The target is MntR, a bacterial transcriptional regulator that senses manganese. The site is a mostly helical surface, with contributions from a strand and from loops, including the C-terminal tail. The binder is a nanobody of 113 residues. Every structure and outcome described here is computed, and none comes from a binding experiment.

Target sequence: MVSSESLEMYLETILLLEKSHGHAHGVEIARELGVSKASVTKAMKKLQTRGFIYKESYGTITLTERGMELSSSIYKKHELIKRYLMHSLNLEESEAEENACRMEHIVTDSFIKAAKTYLESQDILFR

Starting nanobody: DVQLQASGGGSVQAGGSLRLSCVASQNTSDFLWMGWYRQVPGSQRERVALIMGDNTTYAGSVEGRFTISRDNAKNSIYLQMNNLKPEDSAVYYCRAIGFDFYWGQGTQVTVSS

This is the structural model for those sequences.
Amino acid sequence: MVSSESLEMYLETILLLEKSHGHAHGVEIARELGVSKASVTKAMKKLQTRGFIYKESYGTITLTERGMELSSSIYKKHELIKRYLMHSLNLEESEAEENACRMEHIVTDSFIKAAKTYLESQDILFR
Amino acid sequence: DVQLQASGGGSVQAGGSLRLSCVASQNTSDFLWMGWYRQVPGSQRERVALIMGDNTTYAGSVEGRFTISRDNAKNSIYLQMNNLKPEDSAVYYCRAIGFDFYWGQGTQVTVSS
Repeated sequence: MVSSESLEMYLETILLLEKSHGHAHGVEIARELGVSKASVTKAMKKLQTRGFIYKESYGTITLTERGMELSSSIYKKHELIKRYLMHSLNLEESEAEENACRMEHIVTDSFIKAAKTYLESQDILFR
Repeated sequence: DVQLQASGGGSVQAGGSLRLSCVASQNTSDFLWMGWYRQVPGSQRERVALIMGDNTTYAGSVEGRFTISRDNAKNSIYLQMNNLKPEDSAVYYCRAIGFDFYWGQGTQVTVSS
């Protein structure tokens, strides 16, 4: 059963592909997530039904306004957690990245607020 | 704090052009994306254009007429609006997404028939 966490991983992946290549296709998503094309097709139907994406010609997947906002929010949490782990715990970037990916879908708003406050106190937030 | 200052609004006749500017208080390359939104009284803000990295996207109603661009040396984005129509009349806002979501002050665009 596909969880909201799983759908968020798909949304974030779509955003990152648009950021790097200007477009997102199902094949690219399957490759980035290490999942089958069938899994991508199923996830895209769910995202489309919920109003987060639409499909264009040639299999291009495009974020709606709601999809852009939700994926951006997920991306922001990822980057915040990664920076927090690197600076507070001196983790190397690859380790911080892996933990941020694991944590971003489950941490509380109060965790995010505290991490942000820490980064602000270190003058890291705006660089 | 991030501050966004939008300017360049005004009145113009249909078929005319305007160029909006938005200056950020920090390097514009630090944002995930920036964009322009517009709002007619009584309606929700709608996205008009977005720039993320080197990629741009547009609302269908403005595609081919509006161009978003970025000048990182001036910490600015712009919206070149050509072949303006009365339905383009709105308050235009710039928006940035970085660590948080940020909004600029609005600038009024009025297109008369």

Residues are numbered sequentially along each chain, without an antibody numbering scheme. In the starting model, the nanobody's CDR1 and CDR2 loops lie against target residues around Lys19, Met68 and Ser72. CDR3 stretches from the target's Glu65 past Lys76 toward the tail, and framework residues also reach Glu65. All mutations are in the nanobody, and each design is compared with the parent sequence, meaning the best one found up to that point.

The first design carries L50N in CDR2 and is computed to be strongly unfavorable. Leu50 packs against the target's Met68, whereas Asn50 finds no stable partner. The binder also loses the Trp33 hydrogen bond to Ser72, the Arg47 salt bridge to Glu65 and the Asn55 hydrogen bond to the Glu18 backbone. A polar amide probably suits the methionine poorly and unsettles the surrounding interface.

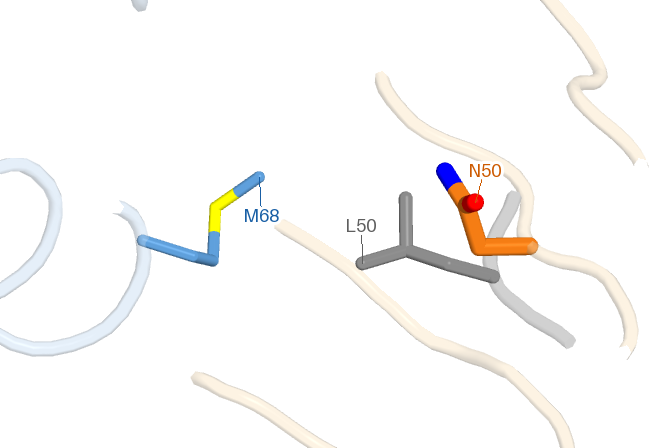
L50N beside the target's Met68, with the old side chain in gray, the new one in orange and target residues in blue. Only one of the repeated predictions is pictured each time, with dashes for its possible hydrogen bonds; a bond that most other predictions lack is treated as absent in the text.

L32F, in CDR1, is computed to be neutral. Leu32 lies against the target's Lys19, Ser72 and Tyr75, and the phenylalanine keeps only Tyr75. Elsewhere the binder loses its hydrogen bond to Glu18 but gains others to Leu63, Thr64 and Lys76, so gains and losses may cancel.

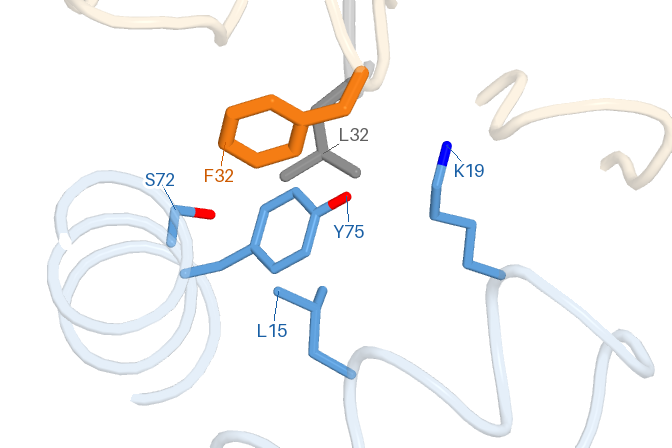
L32F with the target's Leu15, Lys19, Ser72 and Tyr75.

In CDR3, Y102W makes no appreciable difference to the prediction. Tyr102 only grazes the target's Phe126, and the larger tryptophan ring settles against nothing on the target.

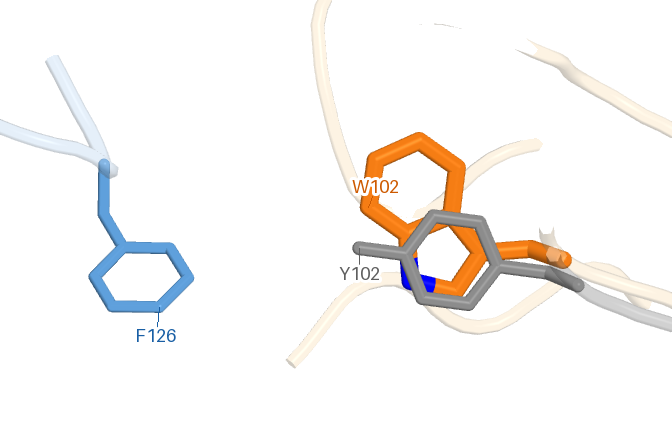
Y102W near the target's Phe126.

Adding a hydroxyl in CDR3 with F99Y is also computed to be neutral. Phe99 rests on the target's Leu80, Lys116 and Leu125. Tyrosine keeps the leucines and trades Lys116 for Phe126, which looks like an even exchange of nonpolar packing.

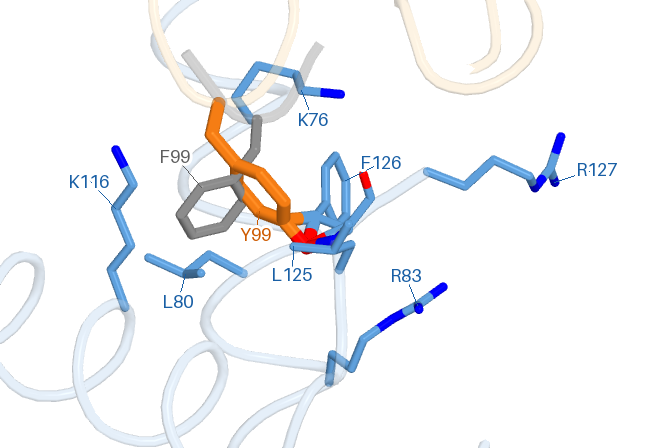
F99Y among the target's Leu80, Lys116, Leu125 and Phe126.

R95D reverses a charge in CDR3 and is computed to be unfavorable. Arg95 forms salt bridges with the target's Glu65 and Glu69, while aspartate is shorter, carries the same charge as those glutamates and holds no contact. The binder's Arg45 picks up Glu65, but Tyr37 lets go of it and Phe101 leaves Ser72. This acidic patch appears to want a positive partner.

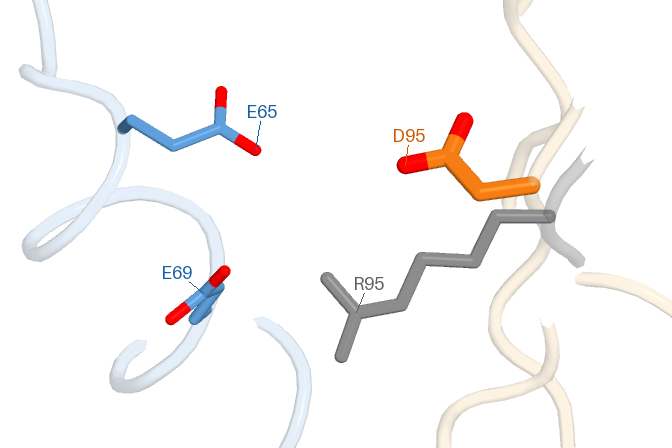
R95D opposite the target's Glu65 and Glu69.

Combining R95N and G98Y in CDR3 gives a design computed to be strongly unfavorable. In the parent sequence, Arg95 pairs with the target's glutamates and Gly98 just brushes Lys76. The mutant has no reliably placed complex from which to read new contacts. Removing the charge and putting a ring in place of a flexible glycine could each do harm, and their effects cannot be separated.

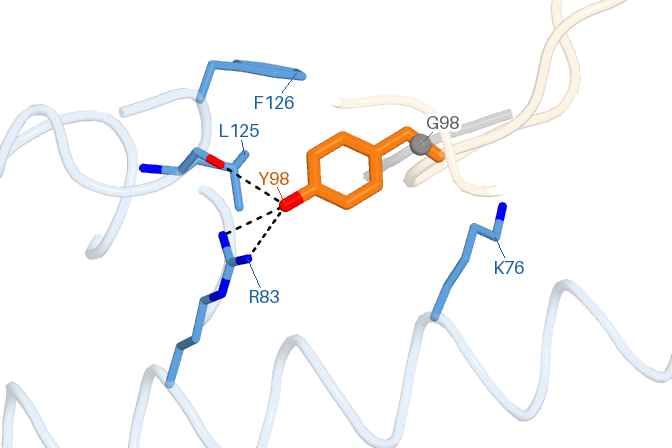
G98Y with the target's Lys76, Arg83, Leu125 and Phe126.

The pair L32I and F99V, in CDR1 and CDR3, is likewise computed to be highly unfavorable. The original side chains pack around the target's Tyr75 and Leu80, respectively, and the model cannot position the mutant with confidence. Both replacements branch at the beta carbon, which might constrain the loops, but neither can be blamed individually.

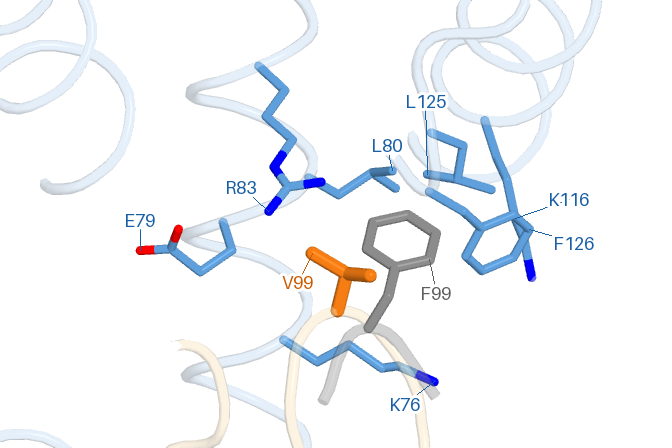
F99V with the target's Lys76, Leu80, Lys116 and Leu125.

I97F, in CDR3, is computed to be favorable. Ile97 packs only on the target's Lys76, while phenylalanine spreads across Ser72, Tyr75 and Lys76. These span a turn of helix, where a flat ring can plausibly cover both the tyrosine and the lysine's hydrocarbon stem. Although Leu32 gives up Ser72 and Phe99 gives up Leu125, this design becomes the parent sequence.

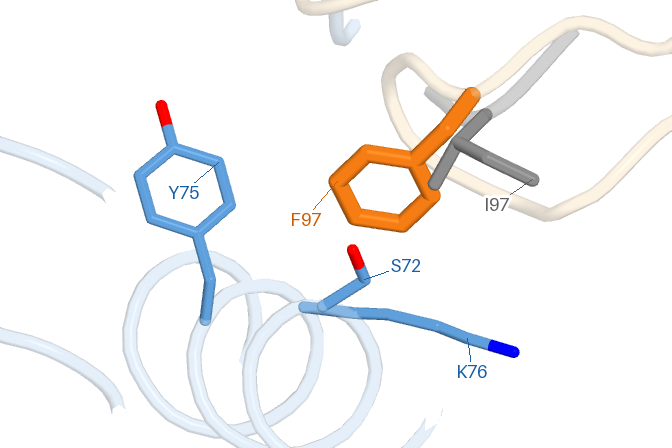
I97F against the target's Ser72, Tyr75 and Lys76.

Repeating F99Y with Phe97 in place again leaves the prediction essentially unchanged. Phe99 now packs on the target's Leu80, Lys116 and Phe126, and tyrosine exchanges that for a hydrogen bond to Arg83. The polar contact seems to be worth about as much as the packing it replaces.

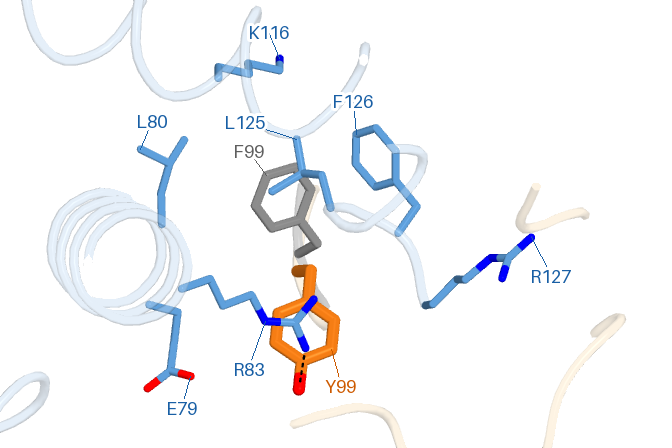
F99Y with the target's Leu80, Arg83, Lys116 and Phe126.

D30E, in CDR1, is computed to be neutral. Asp30 lies against the target's last residue, Arg127, and the longer glutamate scarcely reaches it. Neither makes a salt bridge, so little appears to depend on this contact.

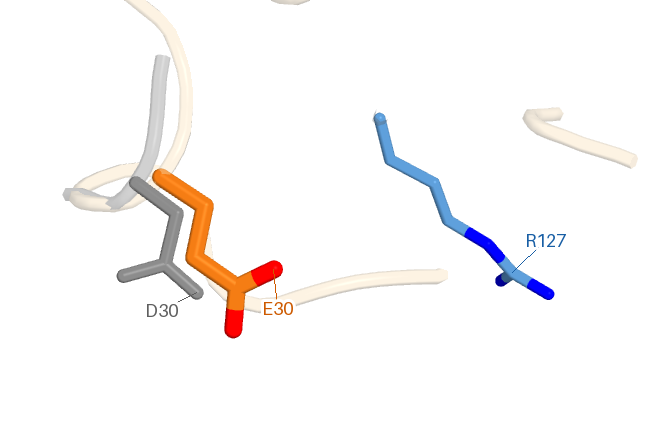
D30E near the target's Arg127.

For N55D in CDR2, the computed effect is negligible. Asn55 sits on the target's Gly22, whereas aspartate forms a salt bridge with Lys19. Other contacts shift: the binder's Leu32 moves from Lys19 to Lys76 and Phe126, Met52 leaves Glu18, and Asp100 loses its salt bridge to Lys76. The rearrangement may offset the new charge pair.

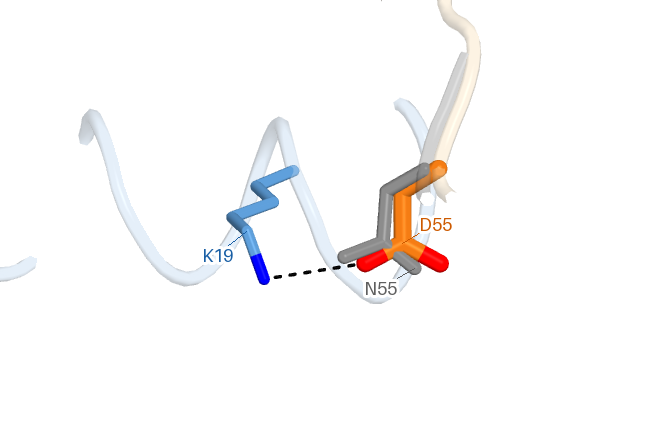
N55D beside the target's Lys19, with the old binder superimposed on the new pose.

F99S removes the CDR3 ring altogether and is computed to be neutral. The packing on the target's Leu80, Lys116 and Phe126 disappears, and serine only skims Lys76, Phe126 and Arg127. The phenylalanine therefore seems to contribute less than its contacts suggest.

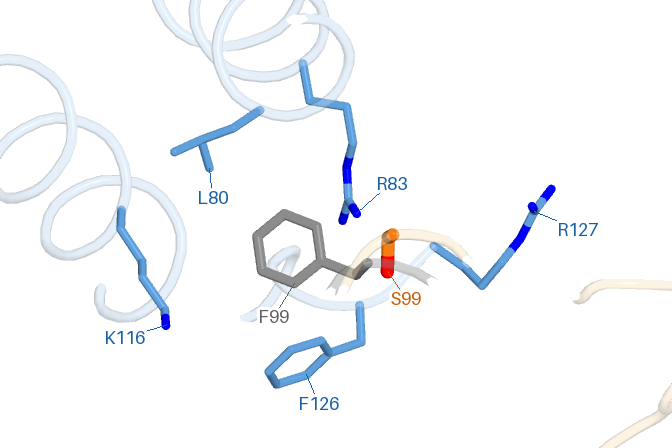
F99S with the target's Leu80, Lys116, Phe126 and Arg127.

The CDR1 mutation W33F is computed to be unfavorable. Trp33 packs on the target's Met68 and hydrogen bonds to Ser72. Phenylalanine keeps the packing, joined there by the binder's Met52, but has no ring NH to donate. The missing hydrogen bond is the likely cost, perhaps along with the smaller ring.

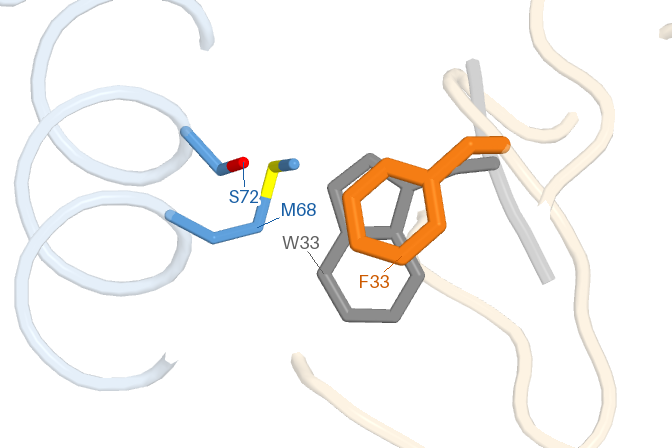
W33F with the target's Met68 and Ser72.

Together, F99Y and D100S in CDR3 are computed to be unfavorable. Tyr99 keeps the target's Phe126, loses Leu80 and Lys116, and hydrogen bonds to Lys76 through its backbone. Asp100 bridges Lys76 and Lys116, while serine makes only glancing contact with Lys76. Because F99Y alone is neutral in this parent sequence, the lost negative charge is the probable cause.

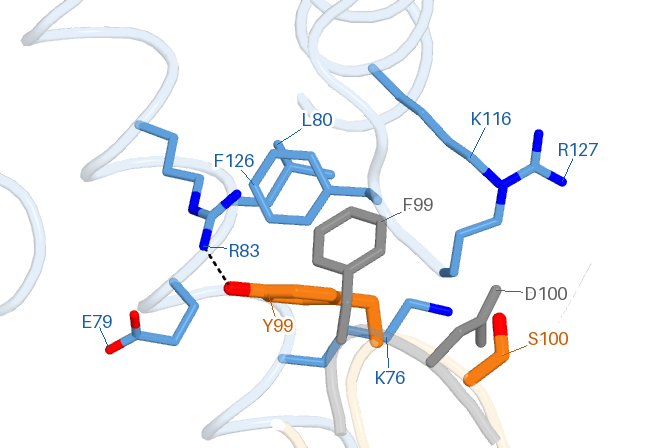
F99Y and D100S with the target's Lys76, Lys116 and Phe126.

F99L is computed to be favorable. In place of the ring's contacts with the target's Leu80 and Lys116, leucine packs on Glu79, Arg83 and Leu125, and the binder's Val2, Gln26 and Tyr102 close on Phe126. Since tyrosine and serine bring no gain, the inference is that a medium-sized nonpolar side chain fits here while letting the target's tail settle against the nanobody. The parent sequence now carries I97F and F99L.

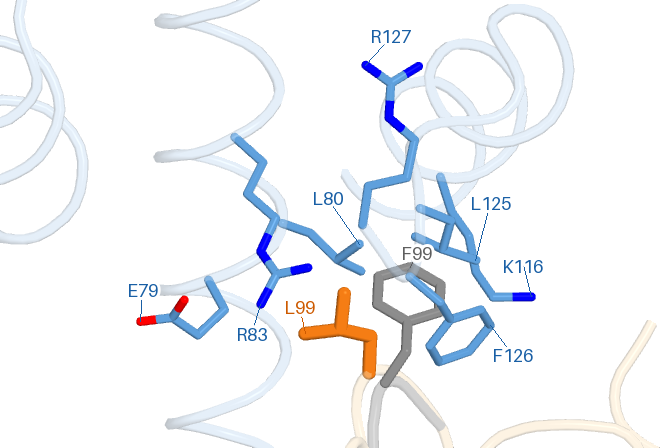
F99L with the target's Glu79, Arg83, Leu125 and Phe126.

The design with T28I in CDR1 and M52L in CDR2 is computed to be favorable. Position 28 has no lasting target contact before or after, and Leu52 packs on the target's Leu15, Glu18 and Lys19 just as methionine does. The contacts do not explain the gain, and neither mutation is tested alone. Both join the parent sequence.

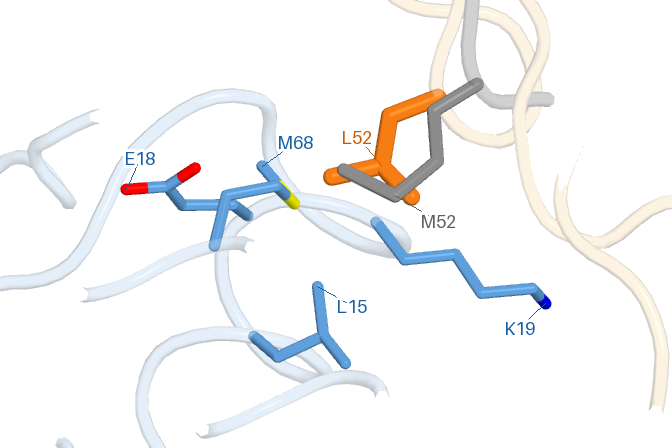
M52L with the target's Leu15, Glu18, Lys19 and Met68.

L52I, in CDR2, comes out neutral in the computation. Isoleucine covers the same target residues as leucine, Leu15, Glu18 and Lys19, suggesting that either shape fits. The binder's Arg47 gains a hydrogen bond to the Leu63 backbone, while Asn55 loses one to Glu18 and Leu99 slips off Phe126.

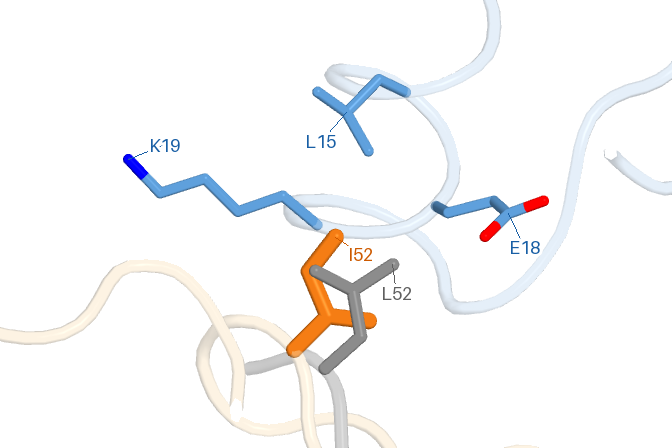
L52I against the target's Leu15, Glu18 and Lys19.

At the next CDR2 position, G53Y is computed to be unfavorable. Gly53 hardly meets the target's Lys19, and tyrosine packs against it, so the added contact does not account for the result. The loop may need glycine's backbone freedom or small size.

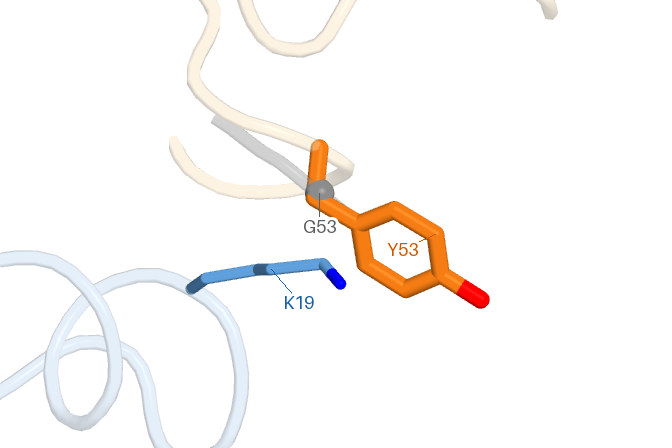
G53Y beside the target's Lys19.

G53R is computed to be unfavorable as well. Arginine also packs on the target's Lys19, bringing like charges together, and the binder's Leu52 loses Leu15. Repulsion may contribute, but uncharged tyrosine also does worse, so bulk or the loss of glycine is the simpler shared explanation.

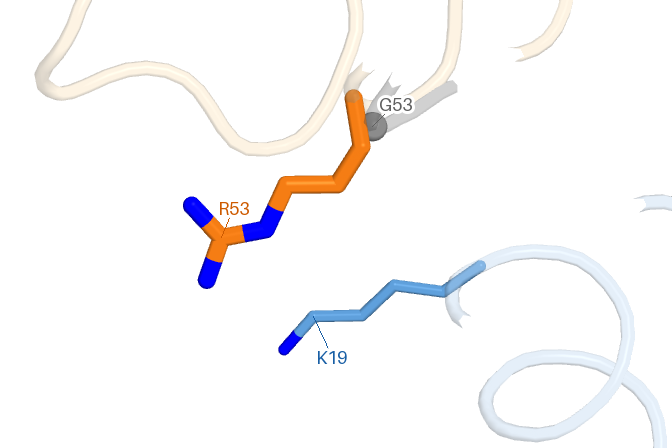
G53R beside the target's Lys19.

The best design carries T28I, M52L, I97F and F99L. It is computed to be much more favorable than the starting nanobody, and its interface is predicted with confidence.

Final nanobody: DVQLQASGGGSVQAGGSLRLSCVASQNISDFLWMGWYRQVPGSQRERVALILGDNTTYAGSVEGRFTISRDNAKNSIYLQMNNLKPEDSAVYYCRAFGLDFYWGQGTQVTVSS

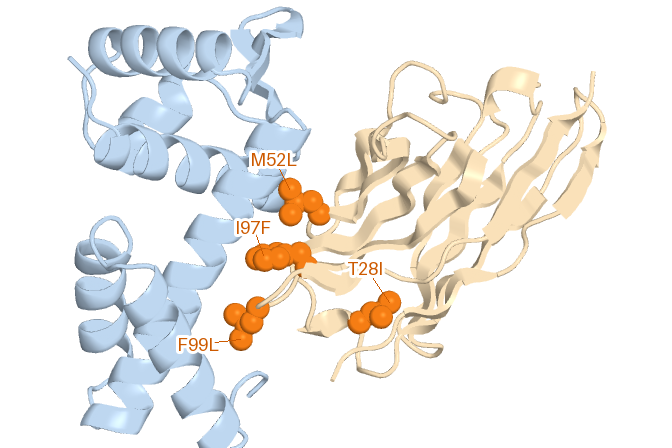
The final complex, with the target in pale blue, the binder in pale orange and the mutated side chains as orange spheres.

The predictions favor a binder that matches the charges on either side of this site and packs against the helix between them. The target's Glu65 and Glu69 are best met by a positive side chain at binder position 95, with framework Tyr37 and Arg47 also engaging Glu65. Its Lys76 and Lys116 call for an acid at position 100. Between them, the models prefer tryptophan at 33 for Met68 and Ser72, and phenylalanine at 97 across Ser72, Tyr75 and Lys76. Leucine is the preferred residue tried at 99, toward the target's tail, and leucine or isoleucine suits 52, over Leu15, Glu18 and Lys19. The single mutations tried at 30, 32, 55 and 102 are tolerated without predicted gain.

The computations argue against replacing the binder's Leu50 with a polar residue, reversing the charge at 95, removing it at 100, giving up the tryptophan at 33, or putting a large side chain in place of Gly53. They also disfavor R95N with G98Y and L32I with F99V, though only as pairs.